User: The target is cytidine deaminase.

Target sequence: MTDELTRVAQEAKVRAYAPYSGFRVGAALETETGQVFSGCNVENASYGLTQCAERVALGAAVAAGYRRFRRLVIVADGEGAVAPCGACRQVLGEFGAGVEVWSFGDEGKRHWALADLYPEPFSRMDLEGVRDGEQPGAGDPETMRPTS

Starting nanobody, numbered sequentially along the chain: EVQLQASGGGLVQAGGSLRLSCAASGRTVSDVDMAWFRQAPGKEREFVTAIMKLYGYRSYTDSVKGRFTISRDNAKNTVYLEMNSLKPEDTAVYYCATNNGDRLGKLDAEATYAYWGQGTQVTVSS

Folding the sequences together gives this model.
């Protein structure tokens, strides 16, 4: 159980800016050394500019100098727990797939290792022209298509 | 071109169930917000439910919560509306609608949705 991270994520959720959907999400991201960063969704009328809670938390952590993470907690409105959005799975995977993810709704909870949510993320090896288990080459960024 | 084909309507007794389908072409259903609206005879078209591309969030109008479920089948590029415990007041033409995925608007507002299907009639007898 991630009681402290859940409290941080819940406090962030209540600050969400979601005037269009009414759907609030909060996130708490913990570094390998125990620092915690929070975020909430920030909607924008231009859909591509909307920021998911977990991306906001990640941005705060990186801006504070942290690049290694171990746990992510998501708390969302509604009865069921939500998975991280597809783009956020790729963005988090940039920093390593060893992050454990918990998600809580009003009634439900779910848990994943990040690797199970996005087993073939686009990687830095793809940018350098080498890919594990595949023919080397300048790969099309098709592997950057998130599950969303 | 974006096209939406709603189907699955019909006549059903009160308490019964129906499943509506909205098959999409020209857009991937997971890249857009999808909604169902309905219009009863002599009334304004009203919001029923939407599924948001972000997080798969589902919103429902109060009168259908617990009875209706929206879902998405990405392989078939189709959105469904499962309607259970149907009541005569659910009688209406049901329309599916989508935005273009570039603009986020209020999920329950018709203006949010740029593309609309023809509609399918649901009639619930007493």
């Amino acid at each position: 159980m991630t009681d402290e991270l859940t409290r941080v994520a819940q406090e962030a959720k209540v600050r969400a800016y979601a005037p269009y959907s009414g759907f609030r999400v909060g996130a708490a991201l913990e570094t390998e050394t125990g620092q915690v960063f929070s975020g909430c969704n920030v909607e924008n009328a231009s859909y591509g500019l909307t920021q998911c809670a977990e991306r906001v938390a990640l941005g705060a952590a990186v801006a504070a100098g942290y690049r290694r993470f171990r746990r992510l907690v998501i708390v969302a409105d509604g009865e069921g727990a939500v998975a991280p959005c597809g783009a956020c799975r790729q963005v988090l995977g940039e920093f390593g797939a060893g992050v454990e993810v918990w998600s809580f709704g009003d009634e439900g909870k779910r848990h994943w290792a990040l690797a199970d949510l996005y087993p073939e993320p686009f990687s830095r090896m793809d940018l350098e022209g080498v890919r594990d288990g595949e023919q080397p080459g300048a790969g099309d960024p098709e592997t950057m298509r998130p599950t969303s | 071109e974006v096209q939406l084909q709603a189907s699955g309507g019909g006549l059903v007794q009160a308490g019964g169930s129906l499943r509506l389908s909205c098959a999409a072409s020209g857009r991937t259903v997971s890249d857009v917000d999808m909604a169902w609206f309905r219009q009863a005879p002599g009334k304004e078209r009203e919001f029923v439910t939407a599924i948001m591309k972000l997080y798969g969030y589902r919103s429902y109008t109060d009168s259908v919560k617990g009875r209706f479920t929206i879902s998405r089948d990405n392989a078939k590029n189709t959105v469904y509306l499962e309607m259970n415990s149907l009541k005569p007041e659910d009688t209406a033409v049901y329309y599916c609608a989508t935005n273009n995925g570039d603009r986020l608007g209020k999920l329950d507002a018709e203006a949010t949705y740029a593309y609309w299907g023809q509609g399918t009639q649901v009639t619930v007898s007493s």

Reply: All structures and binding outcomes here come from computational prediction, not measurement.

User: Is the nanobody's L104→R variant an improvement or a regression over the starting design?

Reply: A large predicted regression. L104, in CDR3, lies against the target's Y20, E43, A45 and Y47 and forms a backbone hydrogen bond with A45. With arginine, the model cannot place the binder reliably. A long, charged side chain probably suits this partly aromatic loop surface poorly, despite the nearby E43. The starting design remains the incumbent.

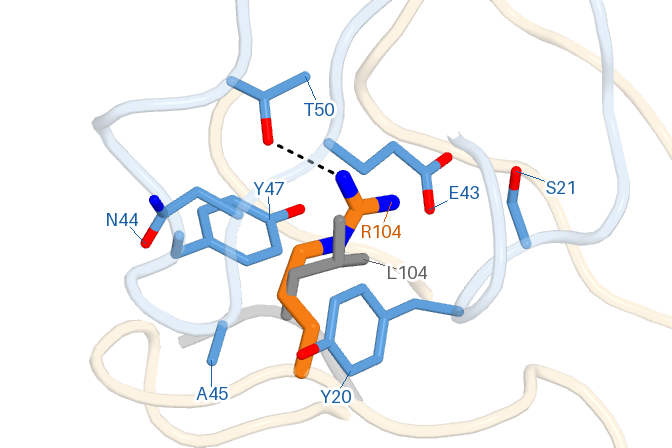
L104→R beside target Y20, E43, A45 and Y47, with the old side chain gray, the new one orange and target residues blue. Here and below, any dashes link polar atoms that lie close in one sampled model; the discussion ignores those that don't recur across predictions.

User: I'm deciding whether to order Y57→H, D102→E and L104→F together. Does that variant bind better or worse?

Reply: Better, by prediction, and it becomes the incumbent. H57 in CDR2 still touches the target's F23, and E102 in CDR3 keeps the backbone hydrogen bond with target Y47. F104 retains leucine's contacts and adds target S21. The pose shifts, and the binder's L54 loses target C85. A flat ring may cover the surface more fully at 104, but no mutation can be credited alone.

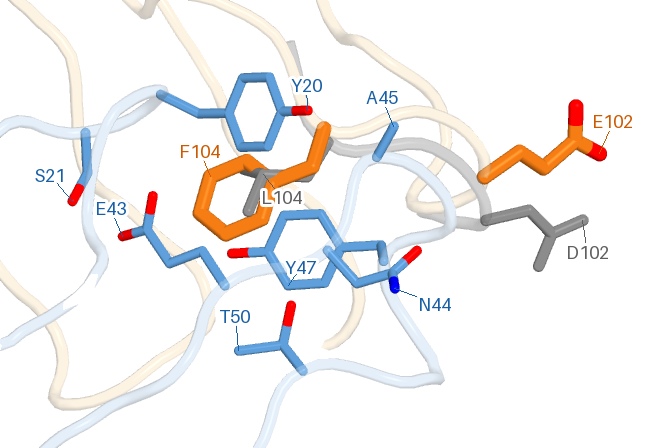
L104→F and D102→E near target Y20, S21, E43, A45 and Y47.

User: Does Y55→W make the binder stick better?

Reply: No, predicted binding becomes far worse. Y55, in CDR2, nestles among the target's F23, V25, C52, E54 and V82, hydrogen-bonding to E54 and the backbone of A53. The tryptophan variant has no dependable placement. Its larger ring lacks tyrosine's hydroxyl and probably cannot satisfy either the pocket's shape or its polar groups.

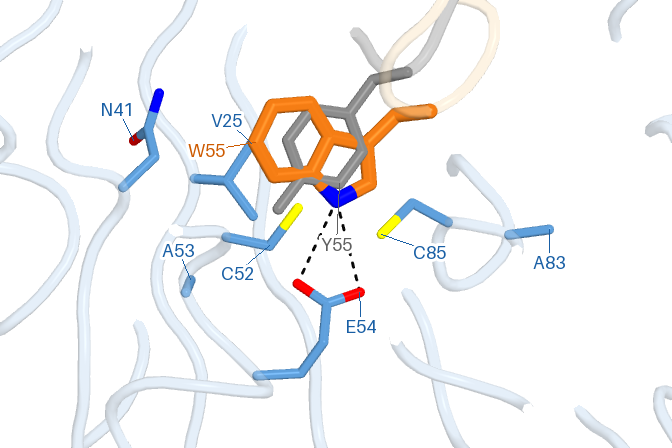
Y55→W with target V25, C52, A53 and E54.

User: Is F104→W an improvement or a regression?

Reply: A steep regression in the prediction. The binder's F104 spans target Y20, S21, E43, A45 and Y47, whereas tryptophan leaves the binding geometry uncertain. The site accepts leucine and phenylalanine, so a fused ring may simply be too bulky.

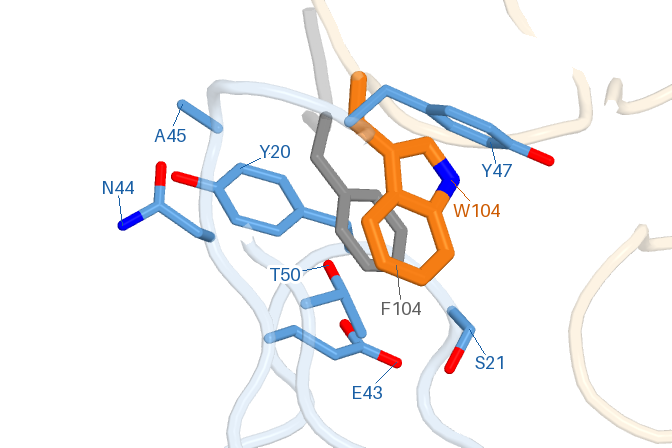
F104→W among target Y20, S21, E43, A45 and Y47.

User: Should I expect better or worse binding from L54→Y?

Reply: Better; computed binding improves, so Y54 joins the incumbent. Leucine at this CDR2 position touches the target's Y47 and T50. Tyrosine keeps both, reaches C52 and hydrogen-bonds to the Y47 backbone. The binder's K53 also gains a backbone hydrogen bond to Y47, and F104 picks up target T50. A ring with a polar tip seems well suited to a surface that exposes backbone.

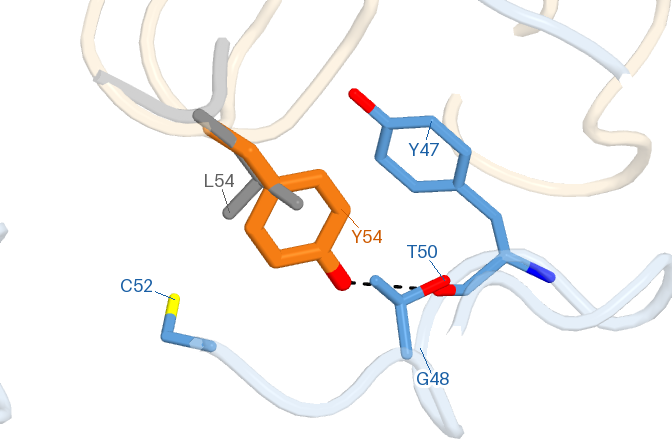
L54→Y beside target Y47, G48, T50 and C52.

User: Do N99→H, R103→L and G105→W together strengthen binding?

Reply: No, they are predicted to weaken it. In CDR3, positions 99 and 103 only graze the target, before and after. G105 merely brushes target Y20, while W105 spreads over Y20, S21, E43, A45 and Y47 and hydrogen-bonds to the N44 backbone. The binder's Y55 gains target P84, and L107 gains a backbone bond with Y20. However, F104 loses S21 and E43, and E102 loses its bond with Y47. Tryptophan may be competing for F104's surface, though its effect is not isolated.

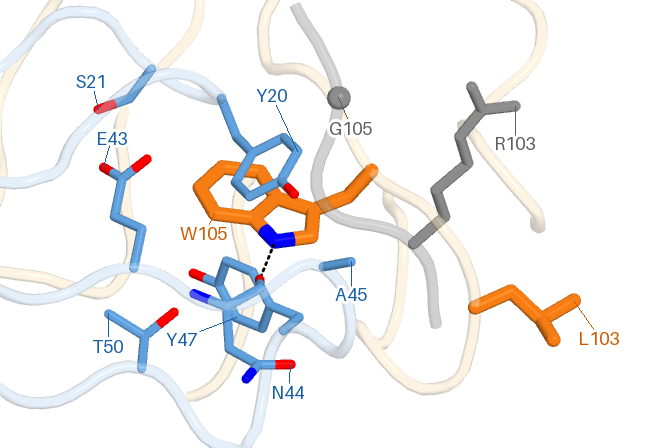
G105→W and R103→L near target Y20, S21, E43, N44, A45 and Y47.

User: Is G56→D an improvement or a regression?

Reply: Neither; it is modelled on par with the incumbent, which stays. Neither glycine nor aspartate makes lasting target contact at this CDR2 position, so the added charge apparently has little to act on.

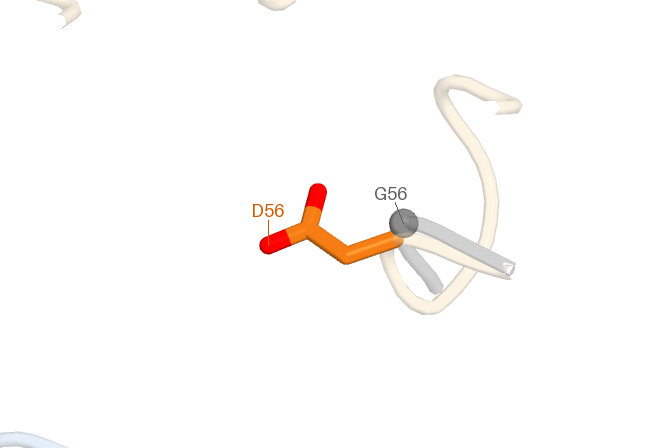
G56→D, with no target residue close enough to be drawn.

User: Before I order Y55→W with N99→Y and G105→Y, is that variant better or worse?

Reply: Much worse, according to the model, which finds no convincing arrangement for the complex. The binder's N99 and G105 have only glancing contact with target Y47 and Y20, respectively, while Y55 fills the pocket by target E54. Y55→W is already damaging alone and could account for the drop, so this says little about the new tyrosines.

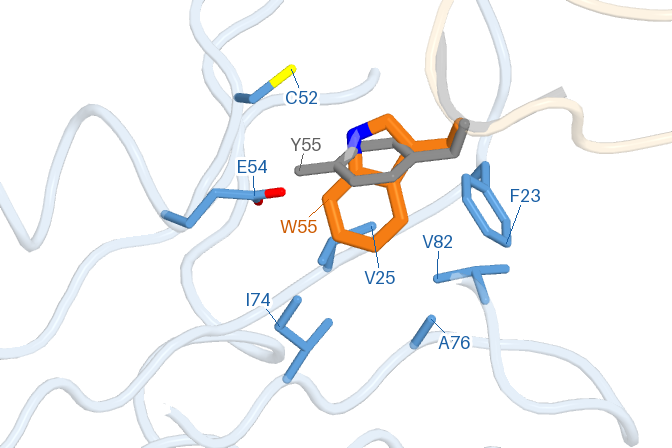
Y55→W, with the variant laid onto the earlier design's pose, beside target F23, V25, C52, E54 and V82.

User: Does G101→H help the binder hold on?

Reply: No, predicted binding falls sharply. G101 in CDR3 skims the target's Y47 and G48, and histidine skims just Y47. That small change does not explain the loss. The loop may need glycine's compactness or its access to unusual backbone angles.

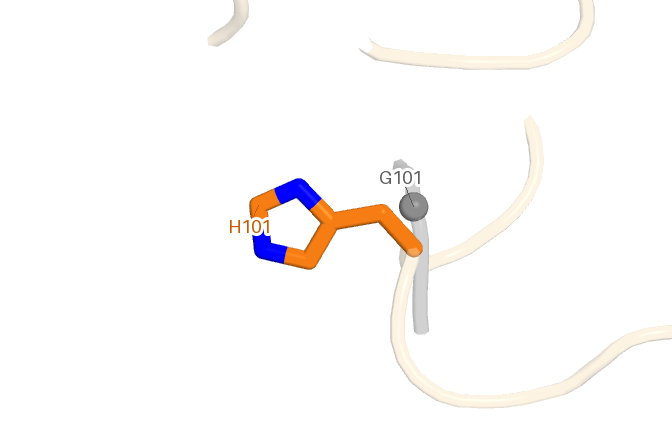
G101→H, with the old binder laid onto the new pose and no target residue close enough to be drawn.

User: Is combining E102→Y, F104→N and K106→V an improvement or a regression?

Reply: A major predicted regression, with no trustworthy bound structure. In the incumbent, E102 bonds to the target's Y47 backbone, F104 covers the patch around Y20 and A45, and K106 lightly touches P19 and Y20. Trading phenylalanine for small, polar asparagine is a plausible cause, but the other mutations may contribute.

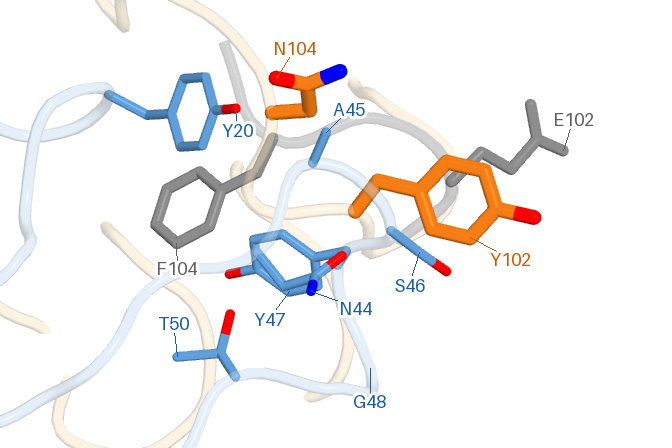
F104→N and E102→Y, with the variant laid onto the earlier design's pose, near target Y20, A45 and Y47.

User: Would D33→I bind better or worse?

Reply: Far worse, as computed. D33, in CDR1, rests against the target's Y47 and hydrogen-bonds to it. With isoleucine, the model settles on no clear binding mode. Isoleucine cannot make that side-chain bond, and it branches right beside the backbone, which could crowd its surroundings. This variant alone cannot separate those explanations.

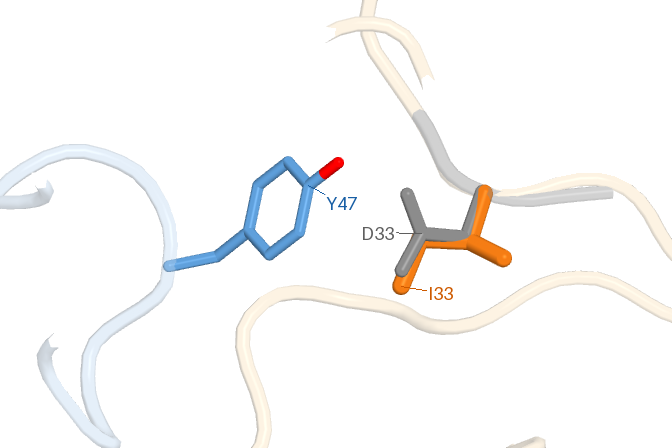
D33→I, with the variant laid onto the earlier design's pose, beside target Y47.

User: Does the variant with D31→E, H57→F and L107→S stick better?

Reply: No, it is expected to bind worse. F57 extends histidine's contact with target F23 to V25, A76 and V82. But E31 in CDR1 loses a faint touch on target Y47, and S107 in CDR3 gives up leucine's contact with S21. The pose shifts: the binder's Y54 gains target S21, N41 and E43, but it and K53 lose their hydrogen bonds to Y47, and Y55 loses F23. The new contacts seem not to repay these losses, though no single mutation can be blamed.

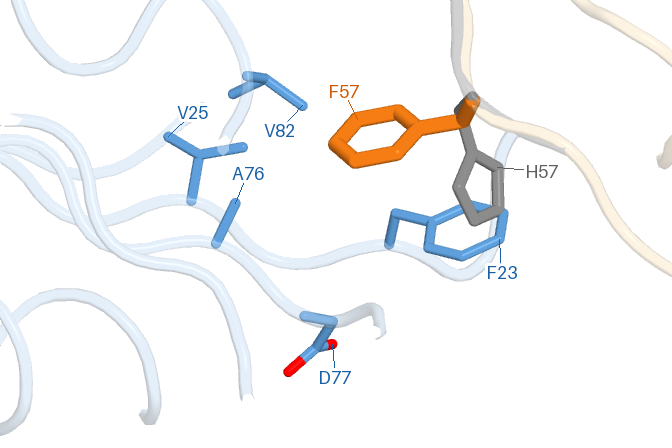
H57→F, with the old binder laid onto the new pose, near target F23, V25, A76 and V82.

User: Is D33→L an improvement or a regression?

Reply: A predicted improvement, making it the new incumbent. L33 still lies against the target's Y47, without aspartate's hydrogen bond, and the binder's F104 loses target T50. The contacts alone do not explain the gain, but a nonpolar group beside the ring may avoid the cost of burying a charge. Since leucine also lacks the bond, isoleucine's problem is probably its shape.

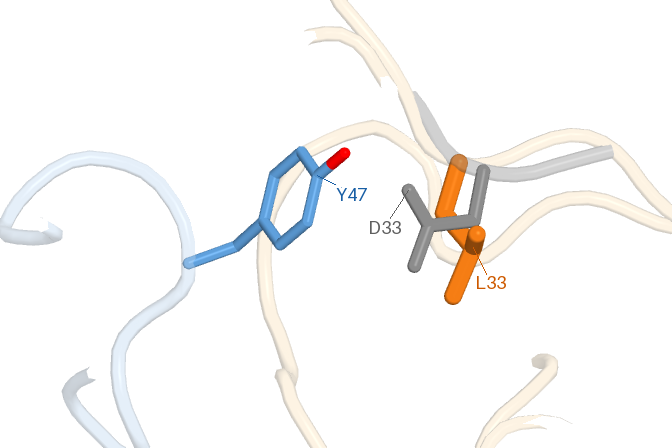
D33→L beside target Y47.

User: With L33 in place, would ordering G56→D get me better or worse binding?

Reply: Neither; the prediction is again about the same. Position 56 has no persistent contact with the target as either residue, and the incumbent keeps glycine.

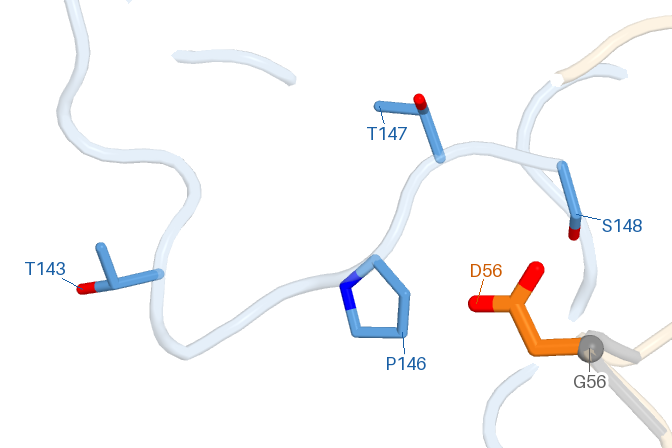
G56→D with target T143, P146, T147 and S148.

User: Does Y54→L improve this incumbent's grip?

Reply: No, modelled binding drops heavily. Leucine keeps the target's T50 and C52 but loses both the contact with Y47 and the hydrogen bond to its backbone. The binder's L107 gains a backbone bond with target Y20, apparently too little to compensate. Swaps in both directions thus favor tyrosine here.

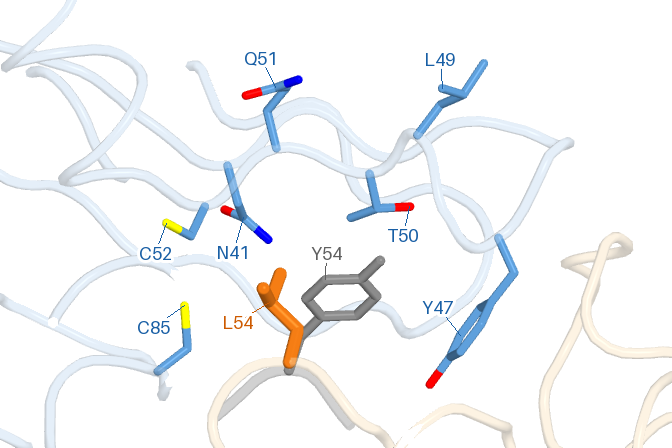
Y54→L near target Y47, T50 and C52.

User: Is F104→I an improvement or a regression?

Reply: A large regression, as predicted. Isoleucine keeps the target's Y20, A45 and Y47, including the A45 backbone bond, but loses S21 and E43. The binder's K106 loses its hydrogen bond to the target's P19 backbone, while L107 gains one with Y20. Hydrophobicity alone seems insufficient: both phenylalanine and leucine reach E43, and isoleucine does not.

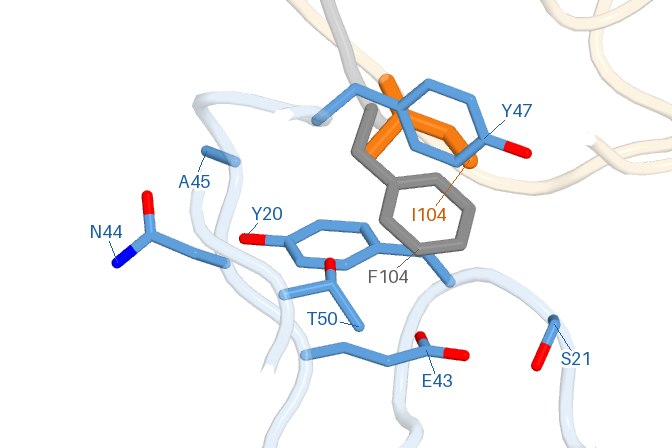
F104→I among target Y20, S21, E43, A45 and Y47.

User: Which design is best overall, and what does this target want from a binder?

Reply: The best carries D33→L, L54→Y, Y57→H, D102→E and L104→F. It is predicted to bind far better than the start, with a confidently modelled interface.

Final sequence: EVQLQASGGGLVQAGGSLRLSCAASGRTVSDVLMAWFRQAPGKEREFVTAIMKYYGHRSYTDSVKGRFTISRDNAKNTVYLEMNSLKPEDTAVYYCATNNGERFGKLDAEATYAYWGQGTQVTVSS

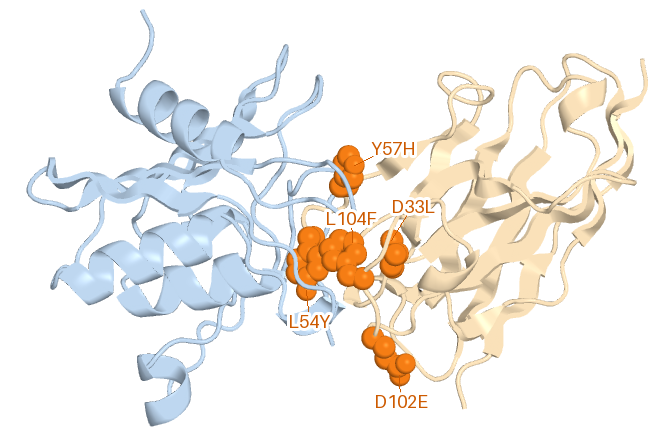
The whole final complex, with the target pale blue, the binder pale orange and side chains that differ from the start as orange spheres.

The predictions favor a binder that surrounds the target's Y47. Leucine at binder position 33 supplies nonpolar contact, tyrosine at 54 adds packing and a hydrogen bond, and K53 and E102 bond through their backbones. They also favor tyrosine at 55, in the pocket where target E54 and the A53 backbone offer polar partners, and phenylalanine at 104, across target Y20, S21, E43, A45 and Y47. Around this core, the binder's H57 meets target F23, M52 and L107 meet S21, and K106 bonds to P19.

They favor keeping glycine at 101, while position 56 tolerates glycine or aspartate. They argue against tryptophan at 55 or 104, arginine at 104, isoleucine at 33 or 104, and leucine at 54. Extra contacts elsewhere are not favored when they come at the cost of the hydrogen bonds to target Y47.